Designing a small protein against ribosome-binding factor A

The site on ribosome-binding factor A from Candidatus Vogelbacteria poses a problem of mixed chemistry. Leucines and valines sit among threonines and charged residues, so a partner must cover greasy patches without stranding polar groups away from water. All structures and binding changes here come from computer prediction, not from laboratory measurement.

The target sequence: MPDLHHHRLERSLTELVAKFINQEASTQSLVTVTRLKLSEDQYHADIYISVLPEAEERAALAFVKNHLSELRDYVKKQANFRSLPHFTVDLDYEEKARQMGS

The starting binder, 81 residues long: SSEEKALKEKLKVIKHLKRNLDRYFGGFPFSVSVKITKSTPDSVEFELIFSSKNSSVYYVVQFEYNYKKGEPSFKLTLYKR

Problem: Binder Tyr24, in the first helix, touches target Thr14, Ala18 and Val33 and hydrogen-bonds to the Val33 backbone. What comes of changing tyrosine 24 to aspartate?

Solution: The variant is expected to be a weaker binder, with no reliable placement on the target. A short, charged side chain probably cannot cover this largely nonpolar patch.

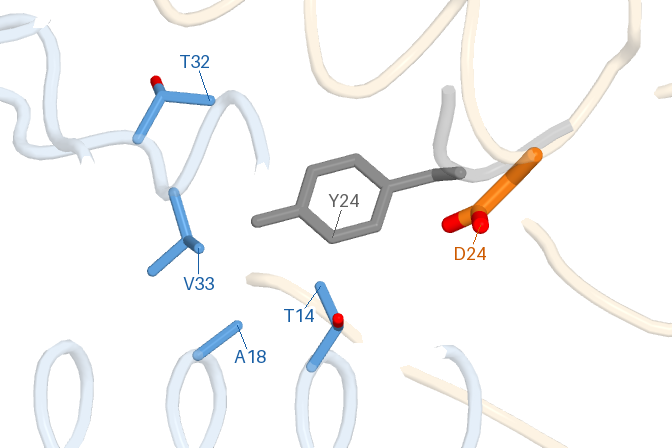
Tyrosine 24 to aspartate, overlaid on the earlier pose near target Thr14, Ala18 and Val33, with the old side chain gray, the new orange and target residues blue. The close-ups each come from a single predicted structure, whose polar contacts are dashed; only those that persist from model to model count as bonds in the text.

Problem: Binder Phe74, on the fourth strand, pairs backbones with target Thr27 and lies against Gln28, Ser29 and Leu30. What about phenylalanine 74 to glutamate, together with tyrosine 24 to glutamate?

Solution: A weaker binder is expected, again without a dependable pose. Both substitutions trade a ring for a charge, and either could be responsible.

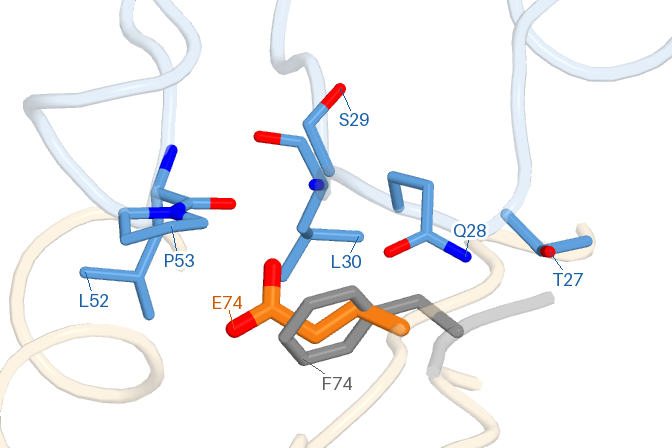
Phenylalanine 74 to glutamate, overlaid on the earlier pose beside target Thr27 to Leu30.

Problem: What does phenylalanine 74 to tyrosine do against that same stretch of target?

Solution: This variant is expected to be a stronger binder and becomes the best design so far. Tyrosine keeps the ring and all the same partners, so the contacts leave the gain unexplained.

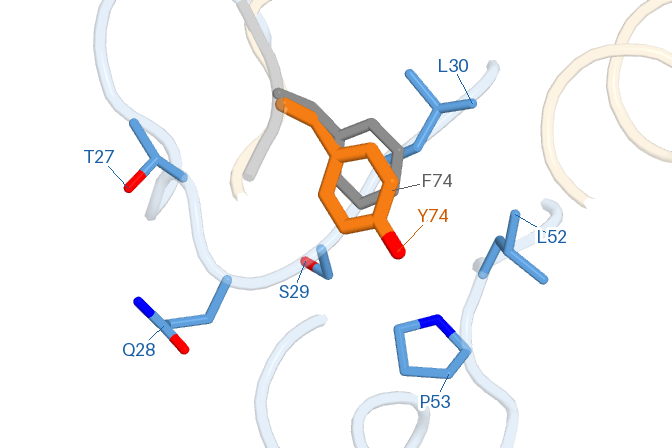
Phenylalanine 74 to tyrosine, beside target Thr27 to Leu30.

Problem: In the binder's first helix, Lys12 grazes target Leu52 and Leu17 touches target Thr32. How do lysine 12 to proline and leucine 17 to asparagine fare?

Solution: The prediction is a much weaker binder with no trustworthy pose. Proline may disrupt the helix, and asparagine removes nonpolar surface, but their effects cannot be separated.

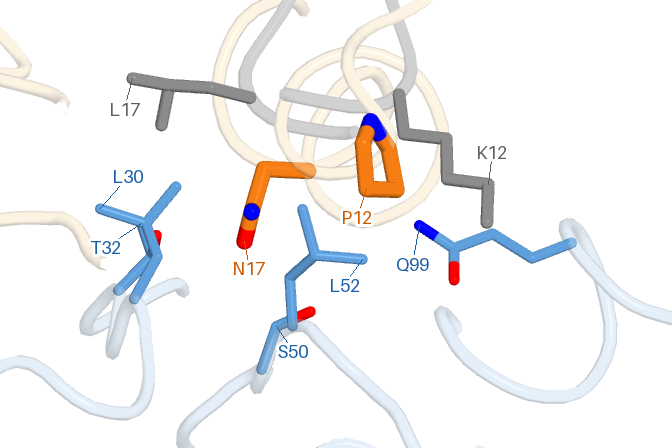
Lysine 12 to proline and leucine 17 to asparagine, overlaid on the earlier pose near target Thr32 and Leu52.

Problem: Binder Leu76, on the fourth strand, rests against target Asn22 and Leu30, and its backbone hydrogen-bonds to Asn22. What follows from leucine 76 to alanine?

Solution: A much stronger binder is expected, and the alanine is carried forward. It only brushes those residues, while binder Tyr24 gains contact with target Ala18 and binder Leu78 with target Glu15. Less bulk may let the neighbouring parts settle closer.

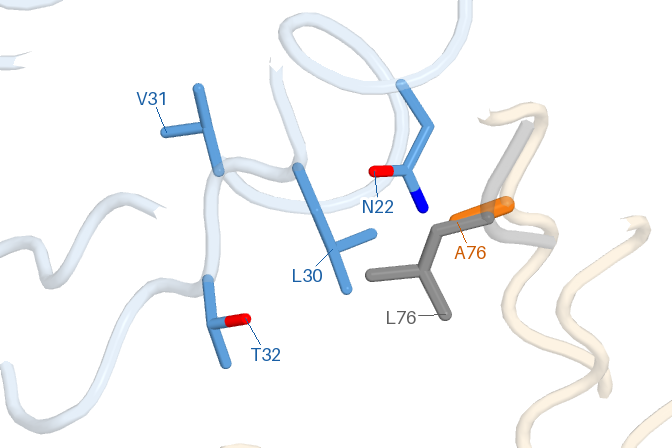
Leucine 76 to alanine, near target Asn22 and Leu30.

Problem: Binder Tyr24 now touches target Ala18, Thr32 and Val33. What is the effect of tyrosine 24 to methionine?

Solution: The variant is expected to bind about equally well and is not adopted. Methionine meets target Thr34 instead, and binder Arg23 gains a salt bridge to target Asp92. A long nonpolar side chain seems tolerable here, perhaps helped by that rearrangement.

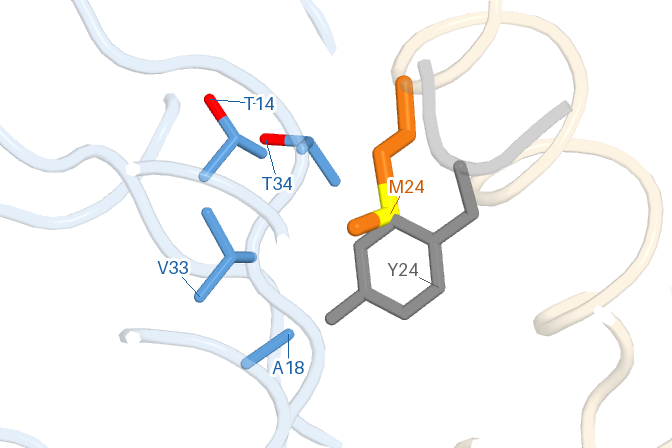
Tyrosine 24 to methionine, with the old binder overlaid on the new pose near target Ala18, Val33 and Thr34.

Problem: Binder Tyr59, on the third strand, lightly touches target Asn22, Leu30, Val31 and Thr32. What happens with tyrosine 59 to asparagine?

Solution: This is expected to be a much weaker binder. Asparagine makes no lasting target contact, and binder Tyr24 loses its hydrogen bond to target Val33. The large ring may support the surrounding interface.

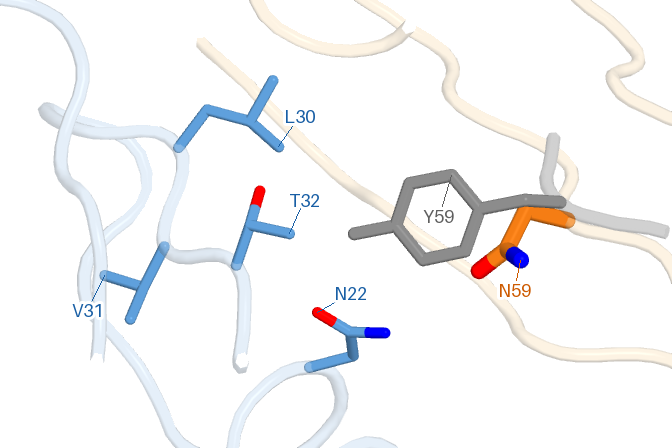
Tyrosine 59 to asparagine, near target Asn22 and Leu30 to Thr32.

Problem: Binder Ala76 just reaches target Asn22 and Leu30. How does alanine 76 to isoleucine compare?

Solution: A far weaker binder is predicted. Isoleucine presses on both residues, but hydrogen bonds from binder Tyr24 to target Val33 and binder Lys75 to target Asn22 disappear. Like leucine, it probably takes up too much room.

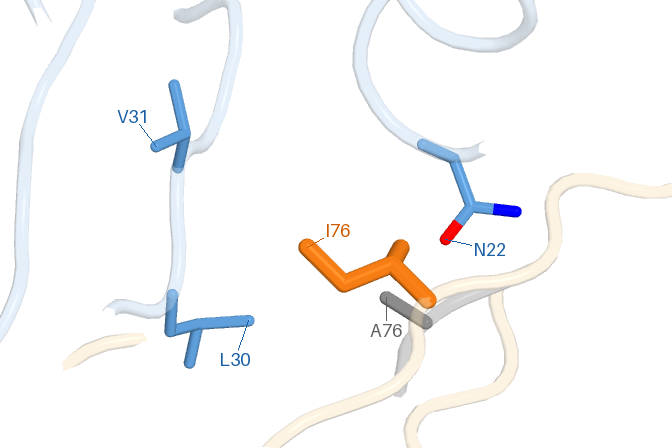
Alanine 76 to isoleucine, near target Asn22 and Leu30.

Problem: Binder Tyr24 both covers target Val33 and hydrogen-bonds to its backbone. What does tyrosine 24 to asparagine do?

Solution: The variant is expected to be a much weaker binder. Asparagine hydrogen-bonds to the backbone of target Val33 and Thr34 but leaves Ala18 and Thr32. Since methionine is tolerated without those bonds, size and nonpolar surface seem to matter more.

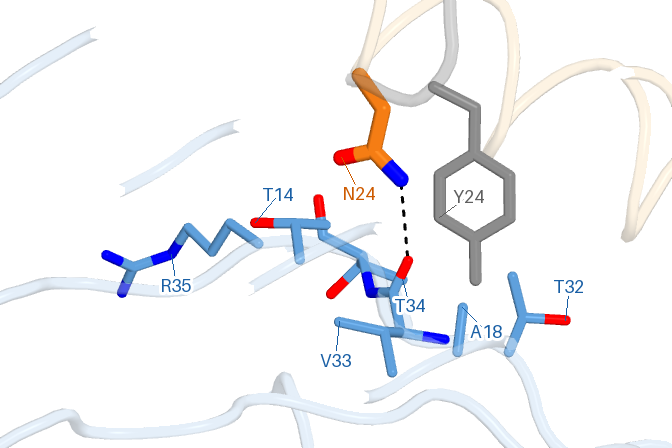
Tyrosine 24 to asparagine, near target Ala18 and Thr32 to Thr34.

Problem: Binder Arg19, in the first helix, touches target Gln99 and makes a backbone hydrogen bond with target Arg98, close to its like charge. What about arginine 19 to phenylalanine?

Solution: The expectation is a weaker binder. The charge repulsion goes and the ring touches target Arg98, Gln99 and Ser102, but binder Val13 loses target Leu52. Such polar surroundings may suit a greasy ring poorly.

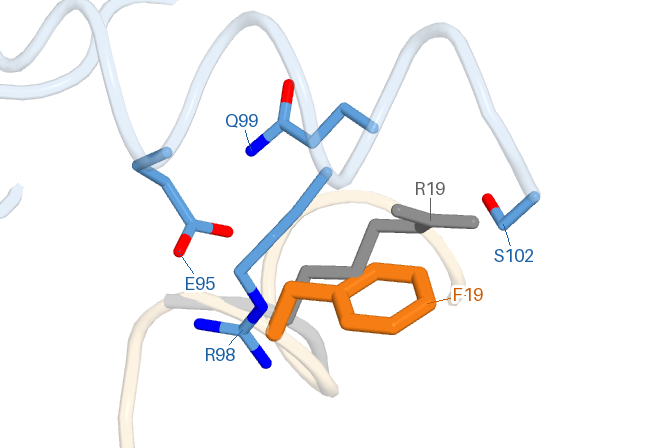
Arginine 19 to phenylalanine, near target Arg98, Gln99 and Ser102.

Problem: Binder His16, in the same helix, lies along target Ser50, Val51 and Leu52. What results from histidine 16 to isoleucine?

Solution: A much weaker binder is expected. Isoleucine touches target Leu52 and Gln99, while binder Asn20 loses its hydrogen bond to target Ser50 and binder Leu17 leaves target Leu30. A flat, polar ring may seat the helix better than a branched hydrocarbon.

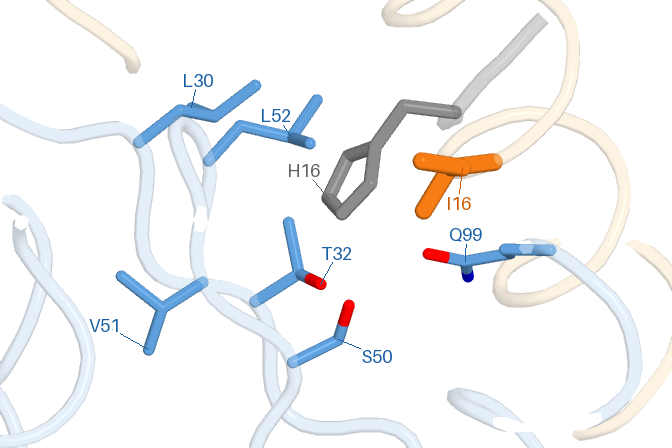
Histidine 16 to isoleucine, near target Ser50 to Leu52 and Gln99.

Problem: Binder Arg23 lies against target Thr34 and Arg35, and binder Val61, on the third strand, touches target Leu30. How do arginine 23 to asparagine and valine 61 to leucine fare?

Solution: The pair is expected to give a stronger binder, now the best design so far. Asn23 hydrogen-bonds to target Arg11 and the Val33 backbone, and Leu61 keeps the Leu30 contact. A neutral amide plausibly suits this arginine-rich area, though neither substitution is tested alone.

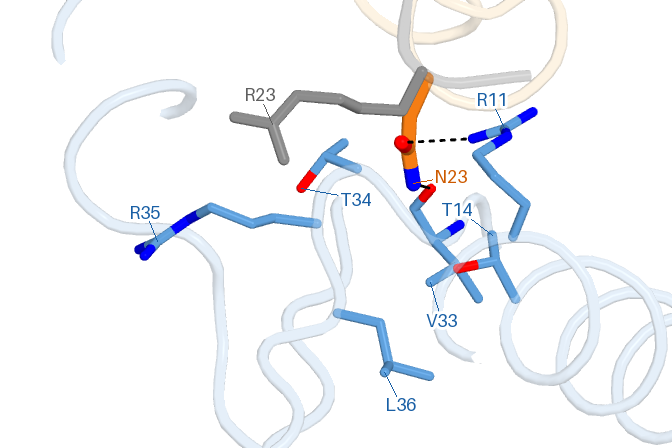
Arginine 23 to asparagine, near target Arg11 and Val33 to Arg35.

Problem: Binder His16 now touches target Leu52, while binder Tyr24 spans target Thr14, Ala18, Thr32 and Val33. What comes of histidine 16 to leucine with tyrosine 24 to serine?

Solution: This variant is expected to be a far weaker binder, and its pose is unresolved. Both substitutions resemble earlier unfavourable ones, so either or both may contribute.

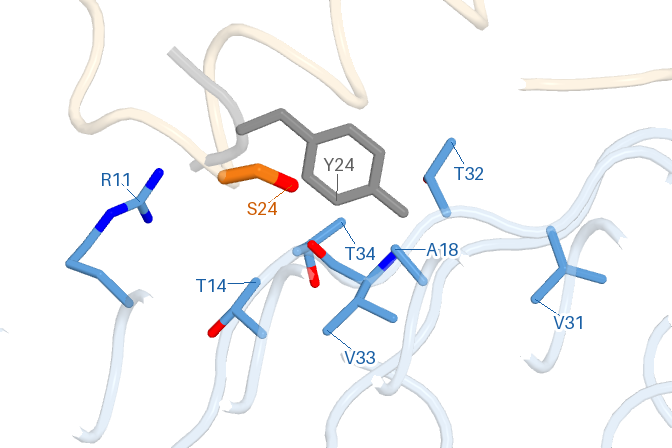
Tyrosine 24 to serine, overlaid on the earlier pose near target Thr14, Ala18 and Val33.

Problem: Binder Leu11, in the first helix, has no regular target partner, while Tyr24 also makes a backbone hydrogen bond to target Arg11. What about leucine 11 to glutamine with tyrosine 24 to methionine?

Solution: A weaker binder is predicted. Gln11 gains no partner, methionine keeps target Thr14 and Val33, and binder positions 23 and 24 lose their bonds to target Arg11. Methionine may fit less well beside Asn23, but the glutamine could also be responsible.

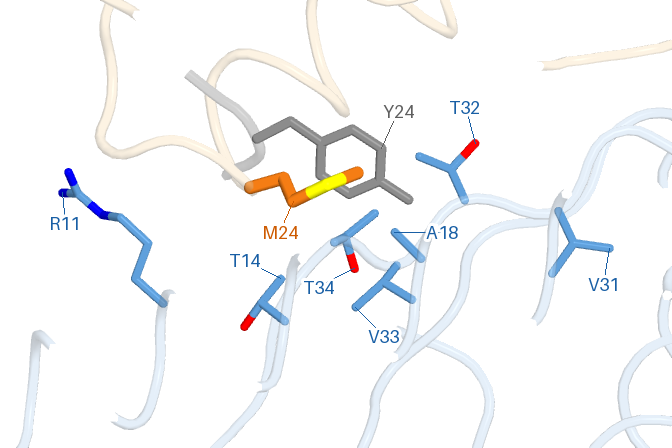
Tyrosine 24 to methionine, near target Arg11, Thr14 and Val33.

Problem: Binder Ser52 sits in a loop without consistent target contact. What does serine 52 to alanine do?

Solution: The variant is expected to be a much weaker binder. Alanine gains no contact, and hydrogen bonds from binder Asn20 to target Ser50 and binder Asn23 to target Arg11 are lost. The cause is unclear, though the serine may shape its loop.

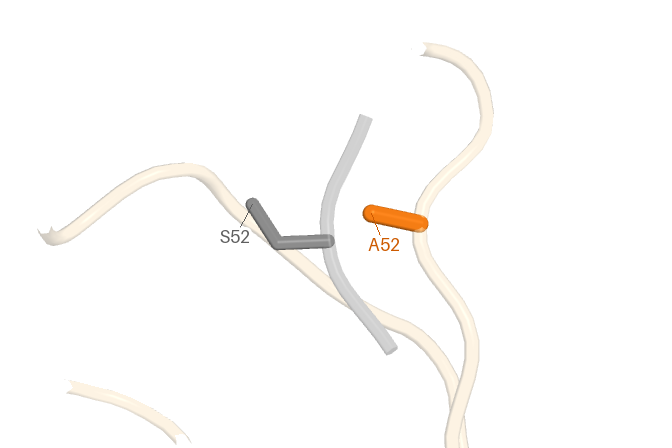
Serine 52 to alanine, with no target residue near enough to draw.

Problem: Binder Leu21, in the first helix, only skims target Thr32. What follows from leucine 21 to asparagine?

Solution: A far weaker binder is expected, with no convincing pose. So light a contact hardly explains this, and the leucine may instead support the binder's own fold.

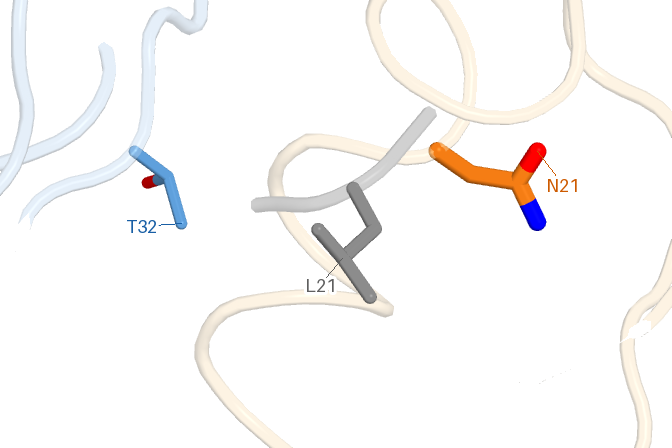
Leucine 21 to asparagine, overlaid on the earlier pose near target Thr32.

Problem: Binder Leu78, on the fourth strand, leans against target Glu15. How does leucine 78 to methionine compare?

Solution: It is expected to be a weaker binder. Methionine reaches target Ala18 as well, but binder Asn23 loses its hold on target Thr34 and a hydrogen bond to Arg11, and binder Tyr24 leaves target Thr14. The longer side chain may nudge the helix aside.

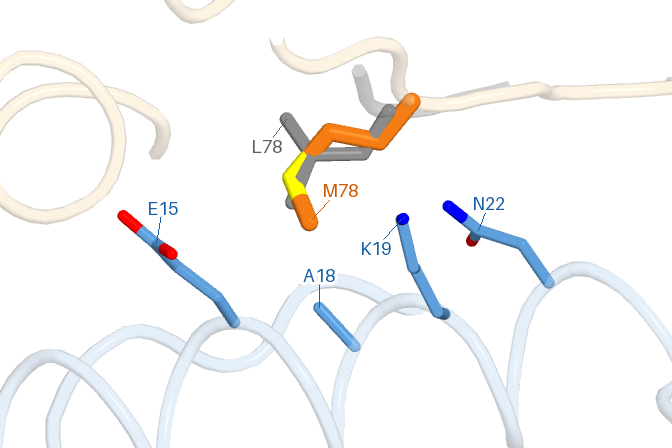
Leucine 78 to methionine, near target Glu15 and Ala18.

The best design overall carries phenylalanine 74 to tyrosine, leucine 76 to alanine, arginine 23 to asparagine and valine 61 to leucine. It has a confidently predicted interface and is expected to be a much stronger binder than the starting design.

Its sequence: SSEEKALKEKLKVIKHLKRNLDNYFGGFPFSVSVKITKSTPDSVEFELIFSSKNSSVYYVLQFEYNYKKGEPSYKATLYKR

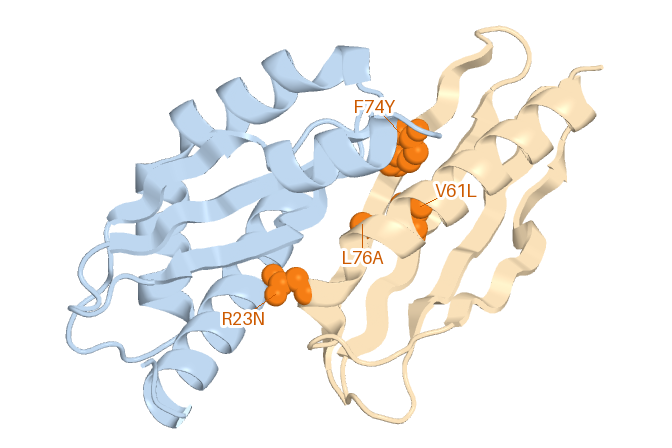
The final complex, with the target pale blue, the binder pale orange and side chains that differ from the start as orange spheres.

The predictions favor a binder whose helix offers a large, mostly nonpolar side chain at 24, preferably tyrosine, to target Thr14, Ala18 and Val33. Around it they favor polar residues: histidine at 16 against target Leu52, arginine at 19 by Gln99, and asparagines at 20 and 23 bonding to Ser50 and Arg11. Binder Leu17, Leu61 and Tyr74 cover target Leu30, though the preferences at 23 and 61 rest on a joint substitution. The fourth strand does best with tyrosine at 74, small alanine at 76 and leucine at 78, while binder Lys80 forms a salt bridge to target Glu15.

The predictions disfavor short polar or acidic residues at binder position 24, bulk at 76 and greasy replacements at 16 or 19. They also favor keeping binder Leu21, Ser52 and Tyr59, which seem to matter far more than their slight or absent target contacts suggest.